Side-chain swaps in a minibinder against bactericidal permeability-increasing protein

The target, from the fish group Clupeocephala and possibly a single domain of the protein, is: MMKLLVKTVKTPIITFEPNNATVQSLASVTAYAIQPNATLTPLFVLNLDSSVSARVFVSGTRLAGAVTLNKMDLTLGTSYVGDFQVSSLDNIFQMVLKMVVIPRLNAQLAKGYPLPTLGKMKLVNTQLLVLKDHLMIGTDVQFTG

The 63-residue starting binder is: MIFYEFEKISDDKYLVRKYDDDDIEEYLAQAQDSEDGKLLTVLLEIKDNGNKYYKMFYFFPFN

Predicted structure:
Amino acid sequence: MMKLLVKTVKTPIITFEPNNATVQSLASVTAYAIQPNATLTPLFVLNLDSSVSARVFVSGTRLAGAVTLNKMDLTLGTSYVGDFQVSSLDNIFQMVLKMVVIPRLNAQLAKGYPLPTLGKMKLVNTQLLVLKDHLMIGTDVQFTG
Amino acid sequence: MIFYEFEKISDDKYLVRKYDDDDIEEYLAQAQDSEDGKLLTVLLEIKDNGNKYYKMFYFFPFN
Repeated sequence: MMKLLVKTVKTPIITFEPNNATVQSLASVTAYAIQPNATLTPLFVLNLDSSVSARVFVSGTRLAGAVTLNKMDLTLGTSYVGDFQVSSLDNIFQMVLKMVVIPRLNAQLAKGYPLPTLGKMKLVNTQLLVLKDHLMIGTDVQFTG
Repeated sequence: MIFYEFEKISDDKYLVRKYDDDDIEEYLAQAQDSEDGKLLTVLLEIKDNGNKYYKMFYFFPFN
């Protein structure tokens, strides 16, 4: 039986572009064997280098976000069981990121940040513009009784 | 193509210019800064054929 420990290695790097933001993350993954007596024996360490794109949008009256995976690079760090081809693990890690990690992060980002409104106000036809020094959100407003 | 320009007149008023291709319309809009300066809200009232329509603009500075 095996256990994985994941740690971030460096502060994420964020790069801003007109309609997109890119986040670069570096993490290490340590694999352990679980012995019959429940002790953990280290097997190997992998380096996980990933890049995601981020966008912002308005949902209802909340400013929300979403991310997509651009790329993932997996390299071997330390191995206690000899060298092996890391490429055999690429598909599994990419699947976990795309099917588990990214959807869970997107669920949190979809909760969003509340935009100030006046009483019974509905935001319609919302448009976002990312400028050099600020984010602008323009919207039609319908007052509801 | 519709484009808006914003000019501060006073603490609570902005002049808003709406460009619709060659057409330019000007509006006096109500504005409110948040206490921490992290959000400016501008509320625009547009009159069209006796009807009133409202637009709101939120400005979030990055720094």

At the site, the binder's fifth strand pairs with the target strand running from L135 to V141, joined by backbone hydrogen bonds from binder Y54, M56, Y58 and F60. Side chains meet a mostly hydrophobic surface that includes the target's L115–P116 loop and the acidic D140. Every structure and effect on binding here comes from a computer model, not an experiment. Each candidate is compared with the parent, the best design up to that point.

Candidate 1 combines Y58H and F60Y. Y58 lies against target L115, P116 and I137 and hydrogen-bonds to the P116 backbone, while F60 touches target Y113, L115, L135 and I137. As for this pair, the binder ends up with far worse predicted binding, and the parent stays. No reliable bound structure emerges. Both swaps bring more polar rings to a greasy surface, which may be the trouble.

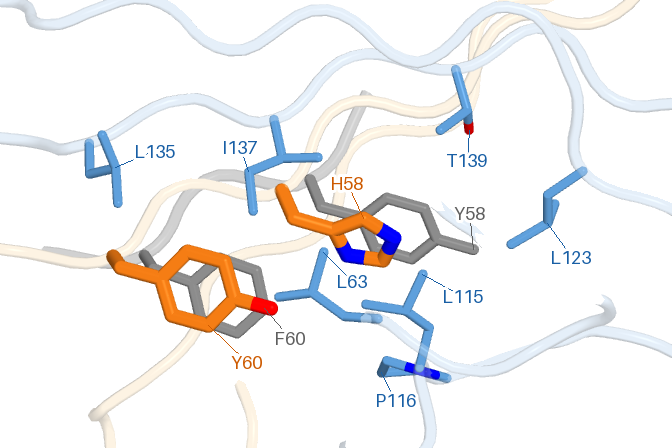
Y58H and F60Y near target L115, P116, L135 and I137, with old side chains gray, new ones orange and target residues blue. In every panel, a dashed line is a polar contact in that particular model; a bond that most other predictions lack is treated as absent in the text.

Candidate 2 makes Y53R and P61Y. Y53 has no lasting target contact, and P61 only grazes target D133 and H134. Bearing these swaps, the binder is predicted to bind more strongly and becomes the parent. Y61 rests on target H134 and R53 just reaches target D140, though binder F62 loses target V130. Ring packing, charge attraction or relieving the strand of a proline could each contribute.

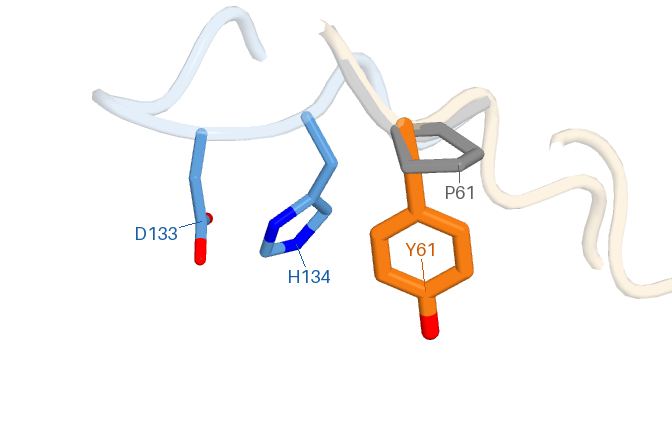
P61Y beside target D133 and H134.

Candidate 3 carries F6M, K55S and M56S. F6 brushes target M136, K55 forms a salt bridge with target D140, and M56 leans on target M121. With these in place, the model suggests far weaker binding, so they are dropped. It cannot place the binder with confidence. Serine is too short to replace either the salt bridge or the hydrophobic contact, but no single swap can be blamed.

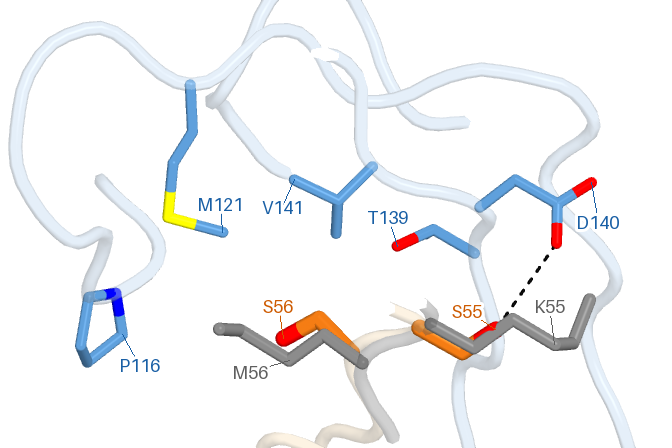
M56S and K55S near target M121, T139 and D140.

Candidate 4 brings Y54V, M56F and Y58V. Y54 touches target F143, M56 touches target M121, and Y58 meets the target loop at P116. As for this trio, predicted binding ends up far worse, and the parent stands. The binder finds no dependable position. Valine suits strands, but probably lacks the reach of the tyrosines it replaces.

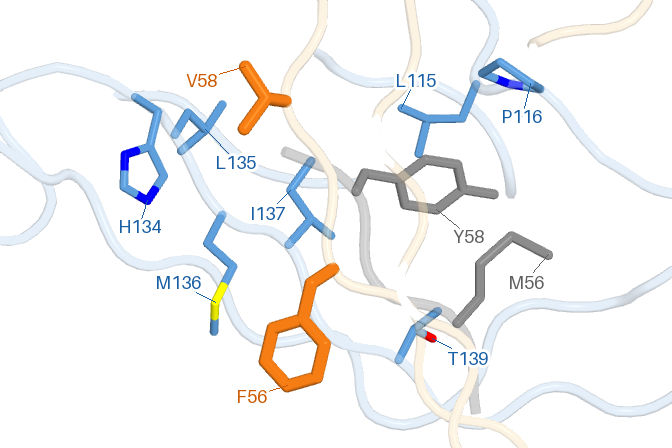
Y58V and M56F, laid onto the parent's pose, near target L115, P116, I137 and T139.

Candidate 5 is F62A alone. F62, in the binder's tail, lies along target K132 through L135 and makes a backbone hydrogen bond with D133. Bearing alanine here, the binder is expected to bind more strongly, and the swap is kept. A62 gives up those contacts and settles against target I14 and F16. A small side chain may let the tail reach a hydrophobic patch that suits it better.

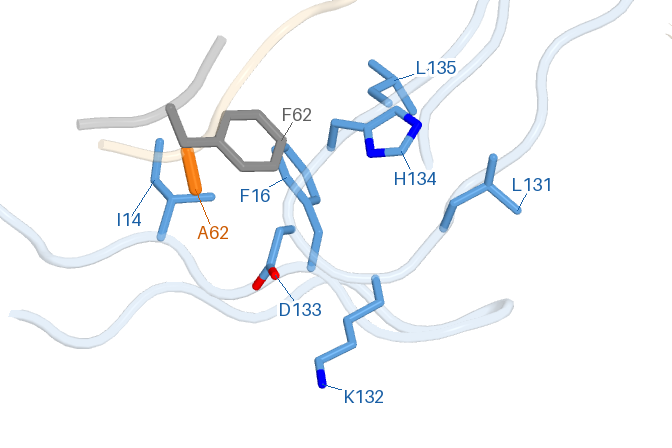
F62A among target I14, F16, D133 and H134.

Candidate 6 is M1E, at a terminal residue with no persistent target contact. With E1 in place, the binder plausibly binds about the same in the model, and the parent is retained. The glutamate also stays clear of the target, which likely explains the indifference.

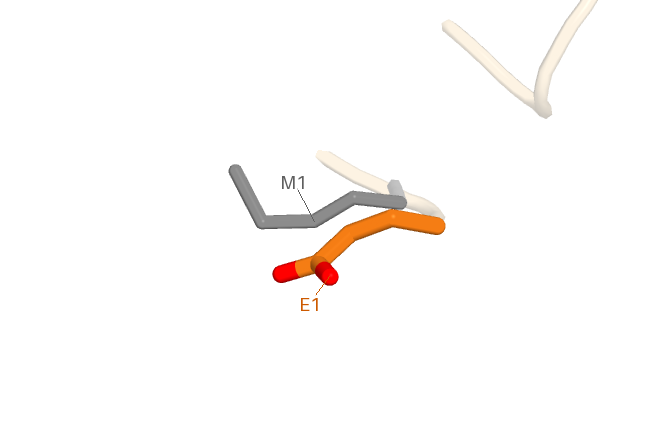
M1E, with no target residue near enough to be drawn.

Candidate 7 joins L43F, L44F and F60I. On the binder's fourth strand, L43 skims target L118 and L44 makes no regular contact. F60 now touches target L63, L115, L135 and I137. As for this set, the binder ends up with better predicted binding and takes over as parent. F43 reaches target F143, F44 stays off the interface, and I60 keeps only target L135, backbone bond included. The new aromatic contact or isoleucine's preference for strands may help, but their effects cannot be separated.

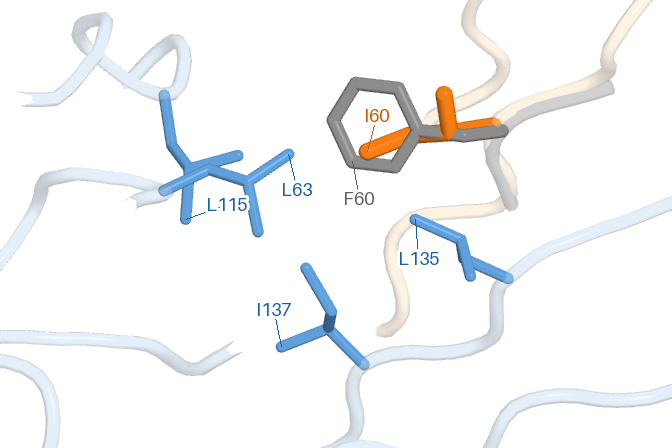
F60I near target L63, L115, L135 and I137.

Candidate 8 pairs Y58F with Y61S. Y58 hydrogen-bonds to the target P116 backbone, and Y61 covers target H134. Bearing both swaps, the binder is predicted to bind less strongly and is set aside. F58 keeps the strand pairing but loses that hydrogen bond and target L115, while S61 makes only glancing contacts. Binder L39 also leaves target P116, although M56 gains target V141. The missing tyrosine hydroxyl may loosen the hold on the loop, with the lost ring at 61 another possible cost.

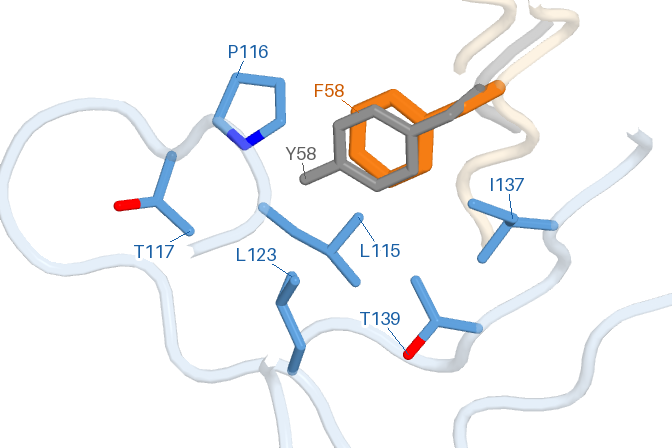
Y58F near target L115, P116 and I137.

Candidate 9 is Y58M alone, replacing the ring that lies on target L115, P116 and I137. With M58 in place, the model points to weaker binding, and tyrosine stays. Methionine still touches P116 and I137, but loses L115 and the hydrogen bond to P116. Added contacts with target T139 and V141 elsewhere do not compensate. Hydrophobic bulk alone seems insufficient here, which fits every replacement tried at 58.

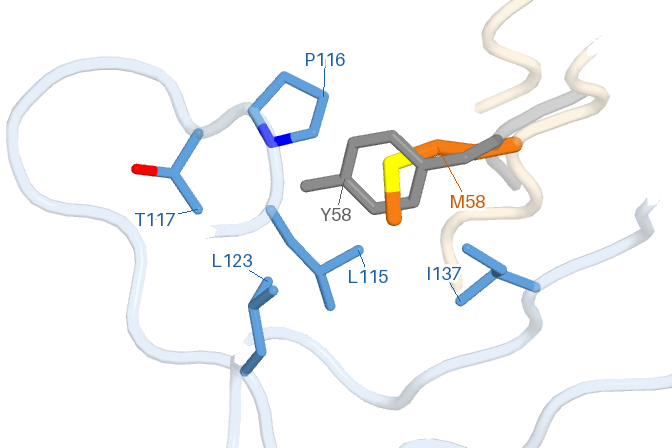
Y58M beside target L115, P116 and I137.

Candidate 10 makes K55E and F57M. K55 pairs with the charge of target D140, and F57 lies over target M136 and G138. As for these swaps, computed binding ends up far worse, and neither is kept. E55 puts a negative charge beside D140, and M57 holds M136 but loses G138. Repulsion is a likely cost, as is removing a flat ring from the space that glycine leaves open.

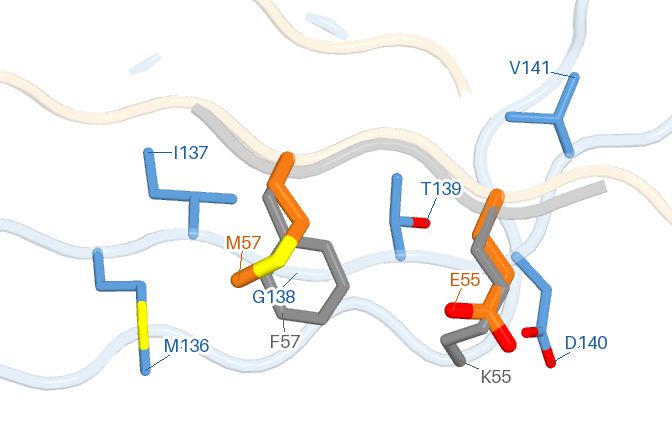
F57M and K55E near target M136, G138 and D140.

Candidate 11 combines Y58L and I60M. Y58 grips the target's P116 loop, and I60 rests on target L135. Bearing this pair, the binder is expected to bind less strongly, leaving the parent unchanged. M60 trades L135 packing for target L63. L58 still touches target P116 but loses the hydrogen bond to it, along with packing against L115 and I137. That resembles Y58M and could account for the decline.

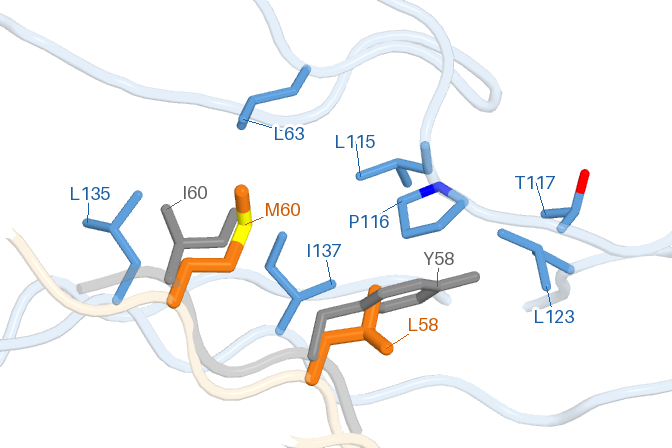
Y58L and I60M near target L63, P116, L135 and I137.

Candidate 12 carries K55E, I60K and Y61H, whose original residues meet target D140, L135 and H134 respectively. With these in place, the prediction is far weaker binding, and the candidate is discarded. The model gives no trustworthy complex. Plausible causes include an acid facing D140 and a charged lysine among the target's hydrophobic side chains.

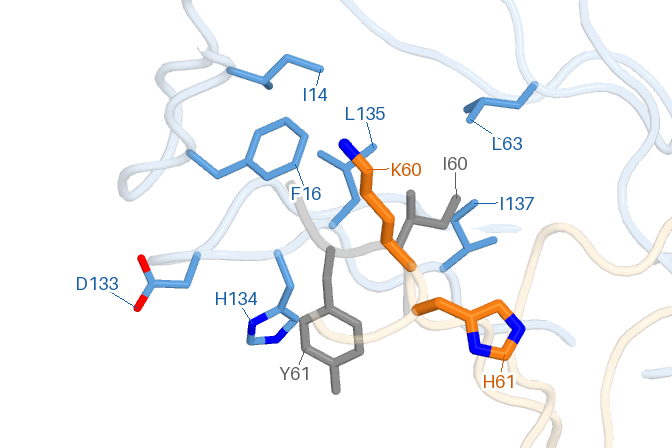
I60K and Y61H, laid onto the parent's pose, near target L63, H134 and L135.

Candidate 13 brings F57M, F59M and I60Q. Both phenylalanines touch target M136, F57 also covers target G138, and I60 sits against target L135. As for this combination, the binder ends up far worse in the model, and the parent remains. The methionines keep M136 and M59 adds target H134, but G138 is uncovered and Q60 retains only its backbone bond. Binder L39 also loses target P116. A polar residue at 60 and the missing rings are both suspects.

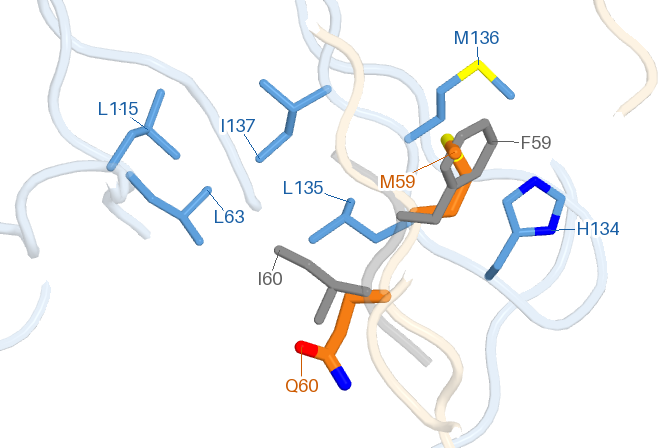
I60Q and F59M near target H134, L135 and M136.

Candidate 14 makes K55Y, I60F and A62F. K55 bridges to target D140, I60 touches target L135, and A62 meets target I14 and F16. Bearing these swaps, the binder is predicted to bind less strongly and is not kept. Y55 lies along target G138 to D140 without a salt bridge, and both phenylalanines regain their earlier, broader contacts. Touching more residues evidently guarantees nothing. Pulling the tail off I14 and F16 may matter, in keeping with candidate 5.

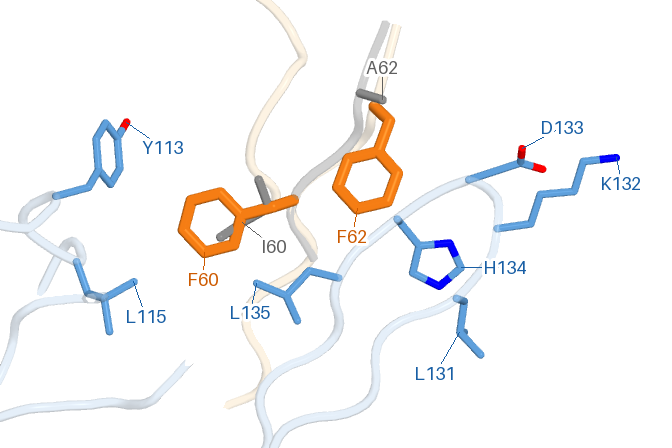
I60F and A62F near target L115, D133, H134 and L135.

Candidate 15 joins R53Q, K55N and Y58L. In the current parent, R53 and K55 both form salt bridges with target D140, while Y58 holds the target loop. With the trio in place, the model suggests far weaker binding, so the parent stays. Q53 leaves the target, N55 merely skirts target T139 and D140, and L58 again lacks the hydrogen bond to target P116. The fall is steeper than in candidate 11, perhaps because D140 has also lost its positive partners.

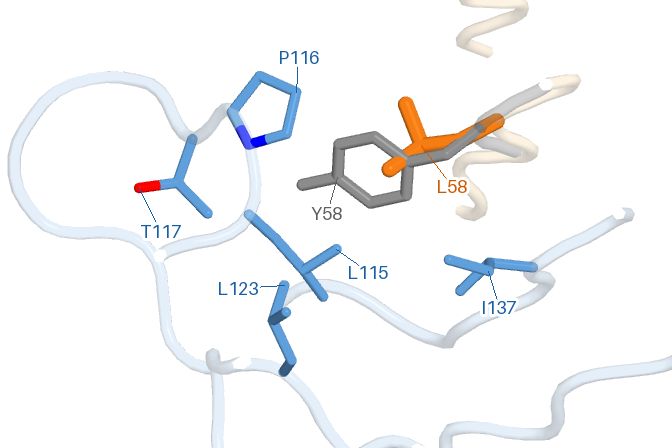
Y58L near target L115, P116 and I137.

Candidate 16 is K55N alone, replacing a lysine that bridges to target D140. As for this swap, the binder ends up with about the same predicted binding, and K55 is retained. N55 only brushes target T139, D140 and V141. The lysine's salt bridge therefore appears dispensable, possibly because R53 is still available to D140.

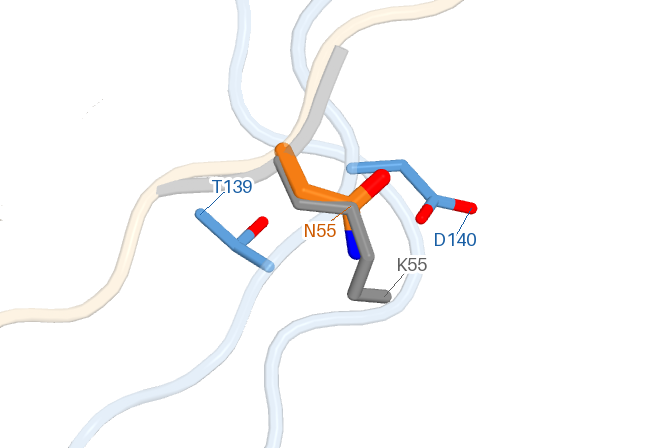
K55N beside target T139 and D140.

The best design overall is candidate 7, which carries L43F, L44F, Y53R, F60I, P61Y and F62A. Its modelled interface is confident, and it is predicted to bind far better than the start.

Its sequence is: MIFYEFEKISDDKYLVRKYDDDDIEEYLAQAQDSEDGKLLTVFFEIKDNGNKRYKMFYFIYAN

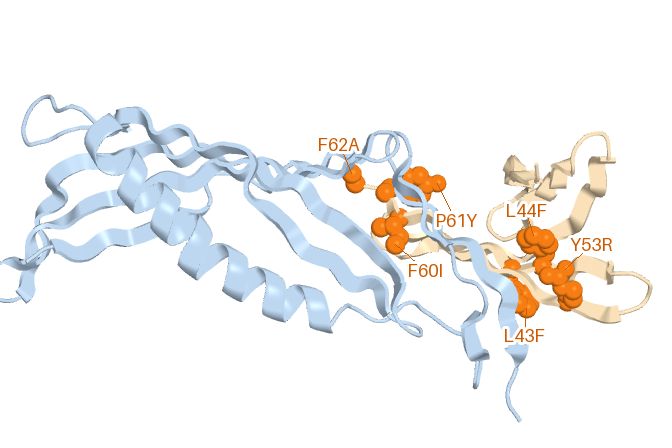
The final complex, with the target pale blue, the binder pale orange and side chains that differ from the start as orange spheres.

For this target, the predictions favor a binder strand paired with target L135 to V141 through positions 54, 56, 58 and 60. The clearest side-chain preferences are tyrosine at 58, which both packs against and hydrogen-bonds to the target's P116 loop, and a small residue such as alanine at 62, facing target I14 and F16. They also favor a positive charge near target D140, for which R53 may suffice.

Support for the rest comes from combined swaps and is less certain: aromatic rings at 43 and 54 against target F143, at 57 and 59 over target M136, and at 61 on target H134, with methionine at 56 by target M121 and isoleucine at 60 on target L135. The predictions argue against replacing Y58, putting bulk at 62, placing an acid at 55, removing both positive charges near D140, or making position 60 polar or charged.